Side-chain swaps in a nanobody against Saccharopolyspora GrpE

The starting design is a 120-residue nanobody that sits across a helix of the nucleotide exchange factor GrpE and the strand that follows it. No experimental measurements are involved here: the structures and binding effects are all computed predictions. Residues are numbered sequentially along each chain, with no antibody numbering scheme.

GrpE target: MDAPRSAAGELDQLRAERDEYLRALQRLKAEFSNYRKRMIRQQTQVVAEATEDLVRRLLPVLDALELGAQHVPDQLRPVLRQLQDTLAEEGLQRFEPIGADFDPTEQQAVADEPVVPLRPGSSRETVSSVLRPGYRLRGRLLRPALVRIRSRPRT

Starting nanobody: EVQLVESGGGLVQAGGSLRLSCAASGFPGSDPVNTWYRQAPGKEREWVAAITRKGKTWYADSVKGRFTISRDNSKNTVYLQMNSLKPEDTAVYYCNVDKRVGGSYSKEYWGQGTQVTVSS

Computed backbone of the complex, before any changes:
């Protein structure tokens, strides 16, 4: 047989229960916020990786169109330009580093240029021609430029 | 001859603002993409922001919400408005363009850079 509770004791118990539920709600809200932030980050990463992969697979198509546009410019140059402009709006950059210092982080050299004899430390390597363009997408290197290099005296 | 000249760098306290400019000369038309990079001492060059011919903008995560890239086509100039600057933004800032030239597609050009130093 339960004794009746006083009104003051019942109020204190209800306050404690309310405070417990409030703390549980605050924990759940924090957990849900953290979960939502994680899901947004994961979704953003998946989209970026898929876009990068698609663009990387399109680079040979761009190469083929560039070659074809040299032979049939009236028919293919407008198509090439439209594709280039579309991809540029997504942040794709094409680069041909002709005349620049060789940069092995973004360029791949074919090593067959004659070298003028030079004093040690008196030369630099520069890009003499570009055999295939390089591409970056929003700052990420997708493909290095394929280049010929030449050693030149430092000026 | 194509030239890119960066300006607007300097020393600023953390939380401050700077506006960088990249003026282009010798270009025979508009660029498809204009880009800002930065390089801190002893680090690799880092991509910062880009603006496309149609005005679409892209930002690195480290600067999103603080930096704004814009362009004034009448002055052939690209801007980088840098707000809420942090010491980790200290670097030499470079502008970069890919320009279509004649029948060739793009040729890459770089400016000489402008120093930004953010003190705490």
């Amino acid at each position: 047989m339960d004794a009746p509770r006083s009104a003051a004791g019942e109020l204190d118990q209800l306050r404690a229960e309310r405070d417990e539920y409030l703390r549980a709600l605050q924990r759940l809200k924090a957990e849900f916020s953290n979960y939502r932030k994680r899901m947004i980050r994961q979704q953003t990463q998946v989209v970026a990786e898929a876009t990068e992969d698609l663009v990387r697979r399109l680079l040979p198509v761009l190469d083929a169109l560039e070659l074809g546009a040299q032979h049939v410019p009236d028919q293919l140059r407008p198509v090439l330009r439209q594709l280039q402009d579309t991809l540029a709006e997504e942040g794709l950059q094409r680069f041909e580093p002709i005349g620049a210092d060789f940069d092995p982080t973004e360029q791949q050299a074919v090593a067959d240029e004659p070298v003028v004899p030079l004093r040690p430390g008196s030369s630099r390597e520069t890009v003499s021609s570009v055999l295939r363009p390089g591409y970056r997408l929003r700052g990420r290197l997708l493909r290095p430029a394929l280049v010929r290099i030449r050693s030149r005296p430092r000026t | 001859e194509v030239q890119l000249v960066e300006s607007g760098g300097g020393l600023v306290q953390a939380g401050g603002s700077l506006r960088l400019s990249c003026a282009a000369s010798g270009f025979p038309g508009s660029d498809p993409v204009n880009t800002w990079y930065r390089q801190a001492p002893g680090k690799e060059r880092e991509w910062v922001a880009a603006i496309t011919r149609k005005g679409k903008t892209w930002y690195a995560d480290s600067v999103k919400g603080r930096f704004t890239i814009s362009r004034d086509n009448s002055k052939n100039t690209v801007y980088l408005q840098m707000n809420s600057l942090k010491p980790e933004d200290t670097a030499v800032y470079y502008c970069n363009v890919d320009k279509r030239v004649g029948g060739s597609y793009s040729k890459e050009y770089w400016g000489q850079g402008t120093q930004v130093t953010v003190s705490s």

The binder's CDR2 covers the acidic end of the helix. Thr52 and the backbone of Lys54 hydrogen bond to target Glu89, while Arg53 and Lys56 form salt bridges with target Asp85 and Glu90. Along the strand, binder Thr35, Asn96 and Asp98 all hydrogen bond to target Gln93. In CDR3, Arg100 pairs with target Asp85 and Glu108 with target Arg136, and the binder's Trp47 and Trp58 rest against the target loop carrying Arg138. Each mutant is compared with the baseline, the best design up to that point, which is initially the starting design.

Thr52Asp + Asp98Trp is predicted to bind far worse, and no reliable pose emerges. In the baseline, binder Thr52 hydrogen bonds to target Glu89, so an aspartate there would probably set one carboxylate against another. In CDR3, tryptophan brings a bulky ring to the spot where Asp98 bonds to target Gln93. Either swap could be responsible.

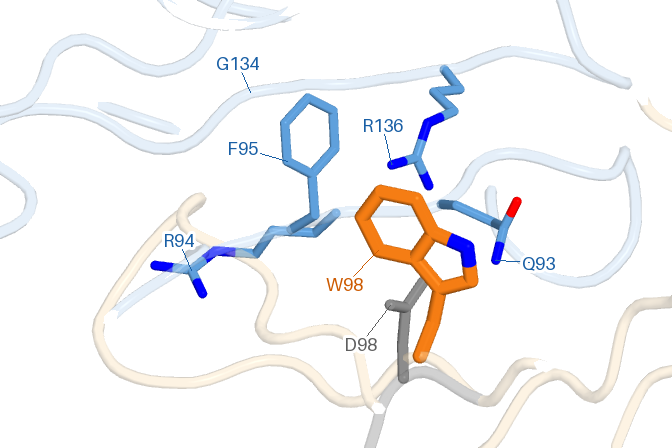
Asp98Trp laid onto the baseline pose near target Gln93, Arg94 and Phe95, with the old side chain gray, the new one orange and target residues blue. The close-ups each come from a single predicted structure, whose polar contacts are dashed; a bond that most other predictions lack is treated as absent in the text.

With Thr52Ser + Asp98Glu, predicted binding is about the same, and the baseline stays. Serine keeps the hydroxyl, along with the hydrogen bond and packing against target Glu89, which suggests that threonine's methyl group is dispensable. The longer Glu98 gives up the hydrogen bond to target Gln93 but reaches the backbone of target Arg94, apparently an even trade.

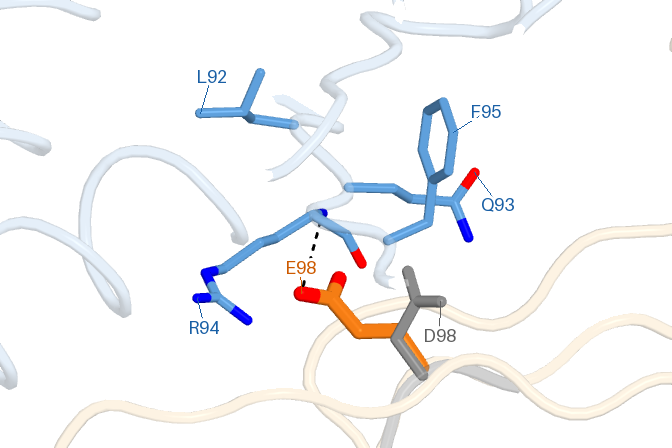
Asp98Glu beside target Leu92, Gln93, Arg94 and Phe95.

Lys56Met + Arg100Tyr is predicted to bind much worse and leaves the docking uncertain. Both swaps remove a positive charge facing an acid: binder Lys56 pairs with target Glu90, and Arg100 with target Asp85. Neither methionine nor tyrosine can form those salt bridges, though the mutant does not show which loss matters more.

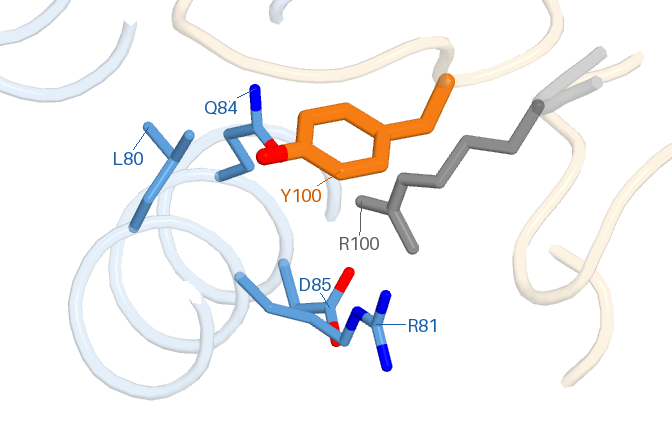
Arg100Tyr overlaid on the baseline pose, near target Arg81, Gln84 and Asp85.

Arg100Gln + Glu108Asp is also predicted to bind far worse. Binder Asp108 still packs on target Phe95 and pairs with Arg136, but Gln100 only grazes target Arg81 and Gln84, and the salt bridge to Asp85 is gone. Binder Ser106 also loses its backbone hydrogen bond to target Arg94. The lost bridge is the likelier cause, and it seems to outweigh any relief from removing a positive charge next to target Arg81.

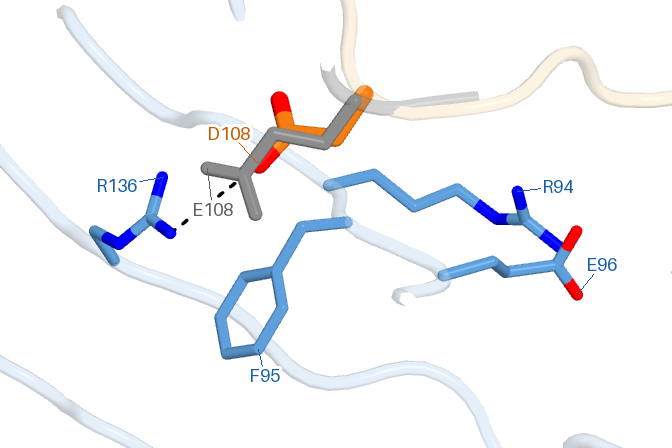
Glu108Asp with target Arg94, Phe95, Glu96 and Arg136.

For Thr52Asn + Asn96Gly, the prediction is much worse binding, with no dependable pose. Asparagine can donate a hydrogen bond, but its amide is larger than the threonine hydroxyl and may fit poorly against target Glu89. Glycine removes the CDR3 side chain that bonds to target Gln93, so two parts of the interface are disturbed at once.

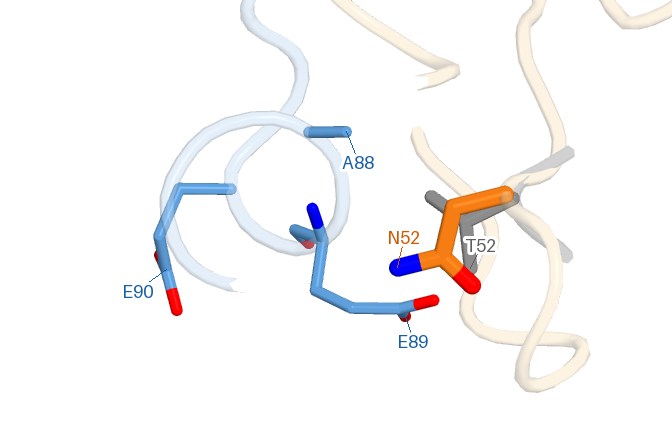
Thr52Asn placed on the baseline pose beside target Ala88, Glu89 and Glu90.

Thr52Asn + Lys54Asn is predicted to bind far worse as well, and the binder finds no convincing position. Both original residues hydrogen bond to and pack on target Glu89. Lys54 bonds through its backbone, which asparagine could also do, but its long, positive side chain is lost. Thr52Asn is common to this mutant and the last, making it a suspect without isolating it.

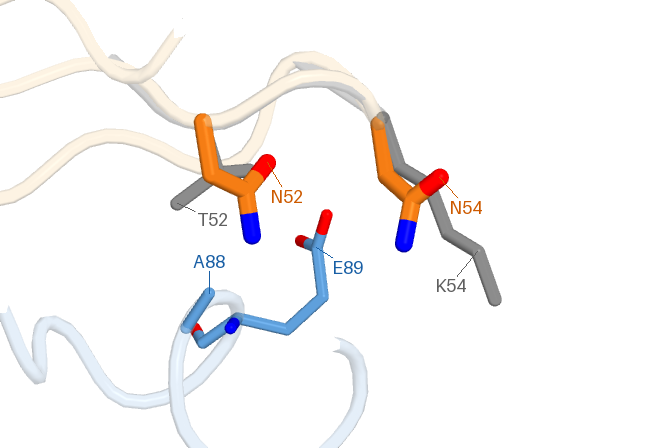
Thr52Asn and Lys54Asn superimposed on the baseline pose, next to target Ala88 and Glu89.

Thr52Lys + Arg53Ile is predicted to bind much worse, again without a trustworthy pose. Lysine complements the charge of target Glu89, but may be too long for the space that threonine fills. Isoleucine meanwhile cannot keep the salt bridge between binder Arg53 and target Asp85. Moving the positive charge one residue along the loop does not appear to preserve the fit.

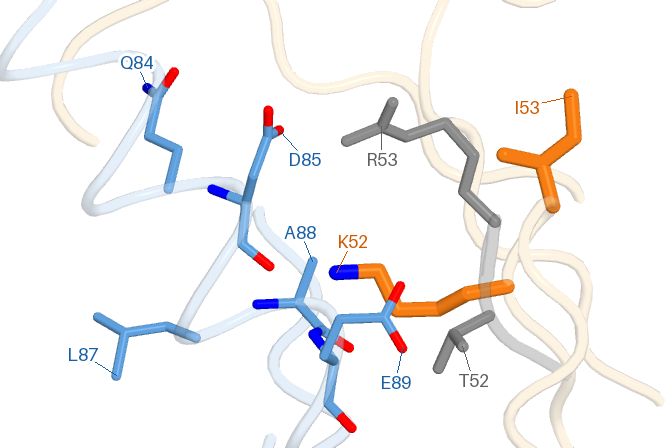
Thr52Lys and Arg53Ile laid onto the baseline pose along target Asp85, Ala88 and Glu89.

Lys56Arg + Asp98Asn is predicted to bind better and becomes the baseline. Binder Arg56 keeps the salt bridge to target Glu90 and adds a hydrogen bond to the backbone of Glu89, although it comes close to the like-charged target Arg138. Asn98 holds on to target Gln93 and also bonds to the backbone of Arg94, plausibly because an amide can both donate and accept hydrogen bonds. Binder Trp58 gains packing on target Gly91. Both swaps add a bond to the target backbone, so neither can take sole credit.

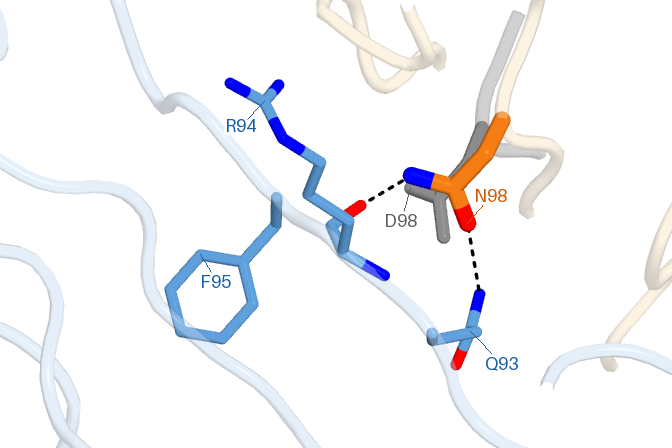
Asp98Asn against target Gln93, Arg94 and Phe95.

Thr35Lys + Ser106Asp is predicted to bind far worse than this new baseline, and its pose is unresolved. Binder Thr35 hydrogen bonds to target Gln93, and a long, charged lysine may crowd that site. Ser106 only brushes target Arg94 and Glu96 in the baseline, so an aspartate there would meet both an opposite charge and a like one.

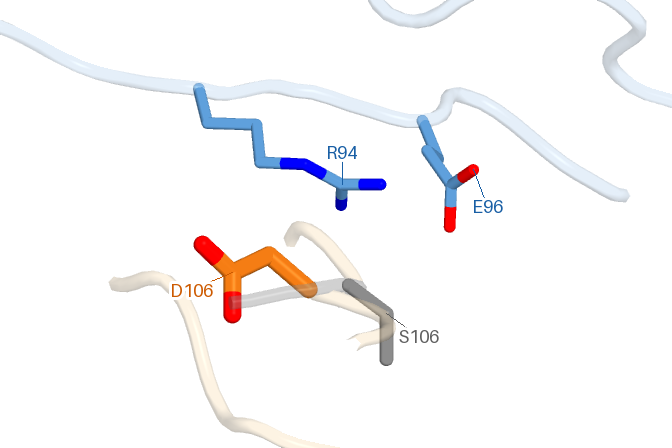
Ser106Asp near target Arg94 and Glu96.

The mutant Asn96Gln + Arg100Glu is predicted to bind much worse, and the binder shifts on the target. Binder Gln96 leaves target Gln93 and makes only slight contact with target Gln108. Glu100 abandons target Asp85, which would now repel it, and instead packs on target Val110 and pairs with Arg148. The salt bridge from binder Arg45 to target Glu106 is among the other losses. A new ion pair is evidently poor compensation when the original arrangement comes apart.

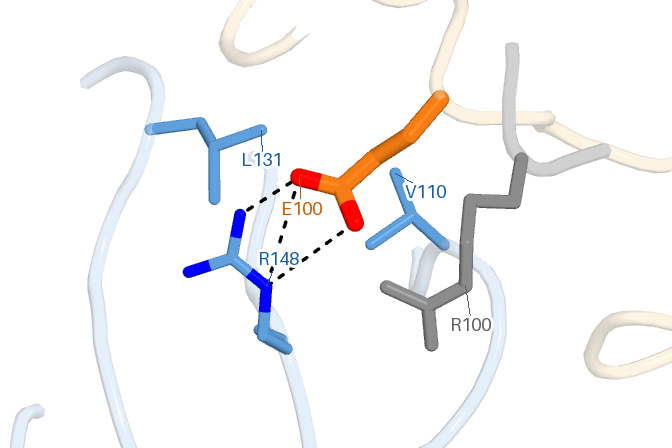
Arg100Glu with target Val110, Leu131 and Arg148, the old binder being laid onto the new pose.

Arg56Asn + Tyr105Met leaves predicted binding essentially unchanged and is not carried forward. Binder Asn56 loses the salt bridge to target Glu90, but hydrogen bonds to Glu89 and no longer puts a positive charge near Arg138. Met105 packs on target Arg94, which the tyrosine only skims, while binder Trp58 loses contact with target Gly91. Gains and losses may cancel, and the charge at position 56 seems not to be essential.

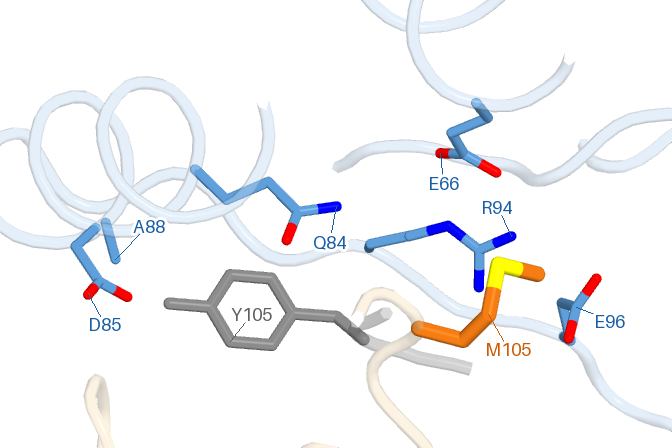
Tyr105Met shown with target residues including Glu66, Arg94 and Glu96.

Pro32Leu + Gly103Asp is predicted to bind better, and both swaps join the baseline. Each replaces a residue that hardly reaches the target. In CDR1, Leu32 now packs on target Ala88, a small hydrophobic spot on the helix. In CDR3, Asp103 forms salt bridges with target Arg77 and Arg81, which lie one helical turn apart. Binder Tyr37 gains a hydrogen bond to target Arg136 and Tyr105 packs on target Glu66, while Asn98 trades its bond to target Gln93 for packing. The new salt bridges are an attractive explanation, but the leucine may contribute too.

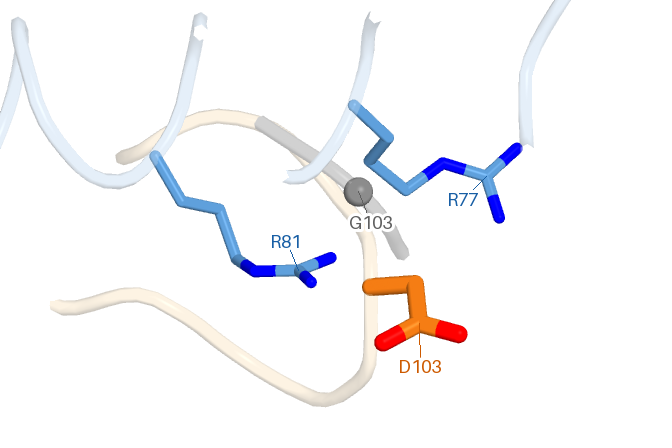
Gly103Asp alongside target Arg77 and Arg81.

Thr52Tyr + Asn98Gln is predicted to bind far worse, with a shifted pose. Binder Tyr52 loses target Glu89, packing instead on Ala88 and Gly91 and bonding to the Gly91 backbone. Binder Leu32 and Val33 both come away from target Ala88. Gln98 still bonds to the backbone of target Arg94 and also bonds to Gln93, so the likelier problem is the large ring displacing CDR1.

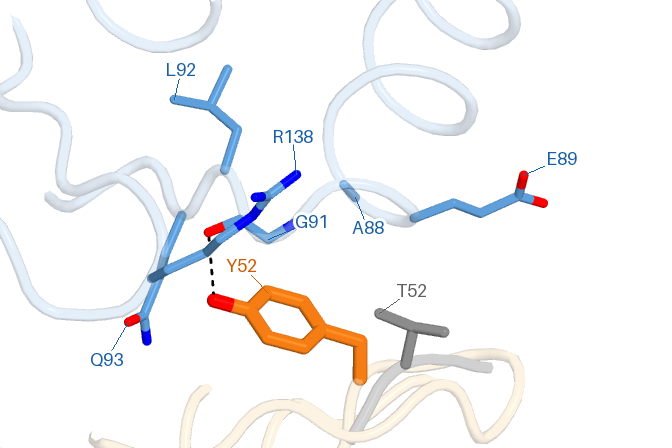
Thr52Tyr among target Ala88, Glu89, Gly91 and Gln93.

Arg53Gly + Asn98Ile is predicted to bind worse. In this baseline, binder Arg53 engages target Glu89 through its backbone, and glycine keeps that bond, though it may loosen the loop. Ile98 packs on target Gln93 but has no polar group for the backbone of Arg94. Hydrogen bonds from binder Tyr37 to target Arg136 and from binder Arg56 to target Glu89 also disappear. Packing alone seems a poor substitute for the amide at position 98.

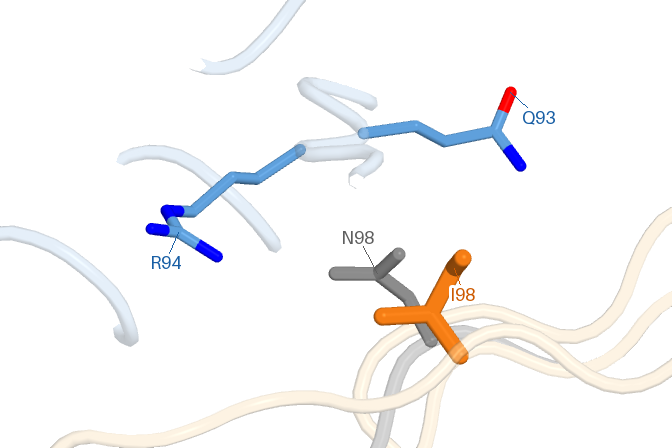
Asn98Ile beside target Gln93 and Arg94.

Worse binding is also predicted for Thr35His + Trp58Lys. Binder His35 keeps the hydrogen bond to target Gln93, and Lys58 gains a salt bridge to target Glu90. However, the tryptophan's packing on target Gly91 and Arg138 is lost, and the lysine sets a positive charge near that arginine. Binder Leu32 and Val33 also lose their hold on target Ala88. The broad ring may be worth more than the salt bridge, or the larger histidine may be unseating CDR1.

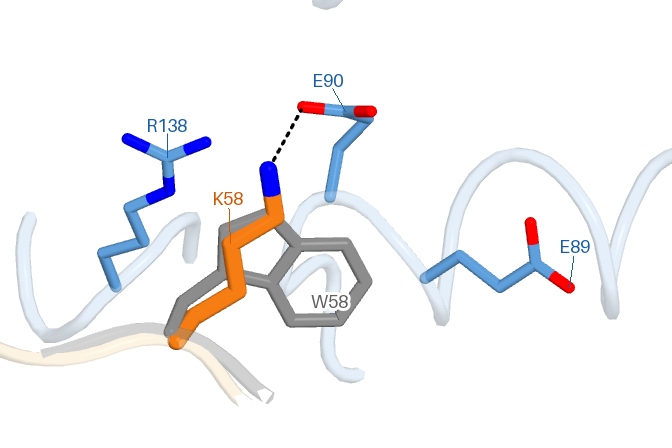
Trp58Lys near target Glu89, Glu90 and Arg138, with the old binder laid onto the new pose.

Leu32Asp + Asn98Trp is predicted to bind much worse. Binder Asp32 makes no lasting target contact, where leucine packs on Ala88. Trp98 spreads over target Gln93, Arg94 and Phe95 but drops the hydrogen bond to the Arg94 backbone, and binder Tyr37 loses its bond to target Arg136. The wider contact does not make up for these losses, which suggests that this strand prefers a polar partner.

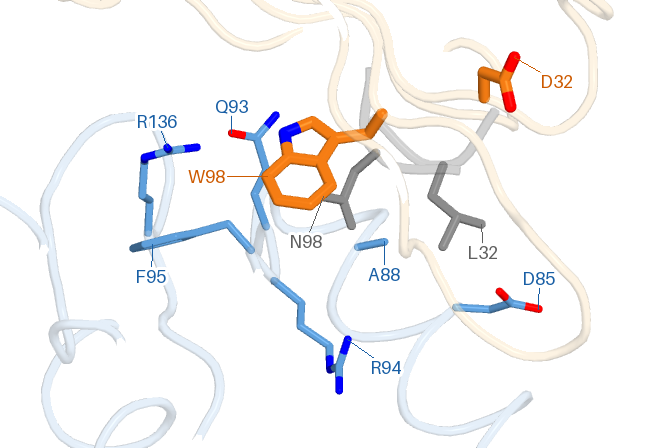
Asn98Trp and Leu32Asp with target residues including Ala88, Gln93, Arg94 and Phe95.

For Lys54Glu + Tyr105His, predicted binding is far worse and no pose can be assigned with confidence. Binder Lys54 lies against target Glu89, so reversing its charge probably brings repulsion. Histidine is also smaller than Tyr105, which in this baseline packs on target Glu66, Arg94 and Glu96. The two effects cannot be separated.

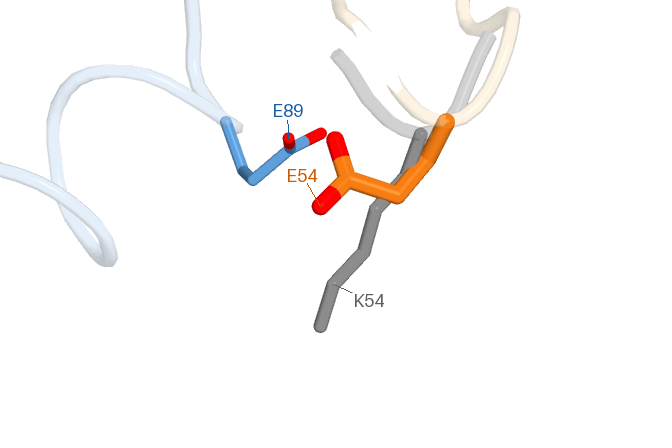
Lys54Glu overlaid on the baseline pose next to target Glu89.

The best design overall is the last baseline, carrying Pro32Leu + Lys56Arg + Asp98Asn + Gly103Asp. It is predicted to bind far better than the starting design, and its interface is modelled with confidence.

Final nanobody: EVQLVESGGGLVQAGGSLRLSCAASGFPGSDLVNTWYRQAPGKEREWVAAITRKGRTWYADSVKGRFTISRDNSKNTVYLQMNSLKPEDTAVYYCNVNKRVGDSYSKEYWGQGTQVTVSS

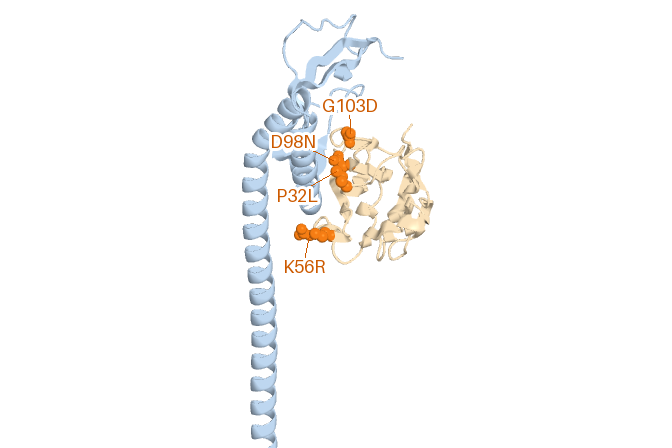
The whole final complex, with GrpE pale blue, the nanobody pale orange and the side chains that differ from the start as orange spheres.

Taken together, the predictions favor a binder that follows the changing charge along GrpE's helix: an acid at binder position 103 for target Arg77 and Arg81, arginine at 100 for target Asp85, and hydrophobic residues at 32 and 33 over target Ala88. Around target Glu89 and Glu90, they favor a small hydroxyl side chain at binder position 52, retained basic residues at 53 and 54, and a hydrogen bond donor such as arginine at 56. Along the strand, they favor compact polar side chains at binder positions 35, 96 and 98 for target Gln93 and the Arg94 backbone. The best design also keeps Trp47 and Trp58 against target Arg138, and an acid at 108 for target Arg136.

Since all swaps were made in pairs, these preferences are inferences. The changes that the predictions suggest avoiding are larger residues at binder position 52, acids facing target Asp85 or Glu89, hydrophobic residues at 98, and the loss of Arg100 or the Trp58 ring.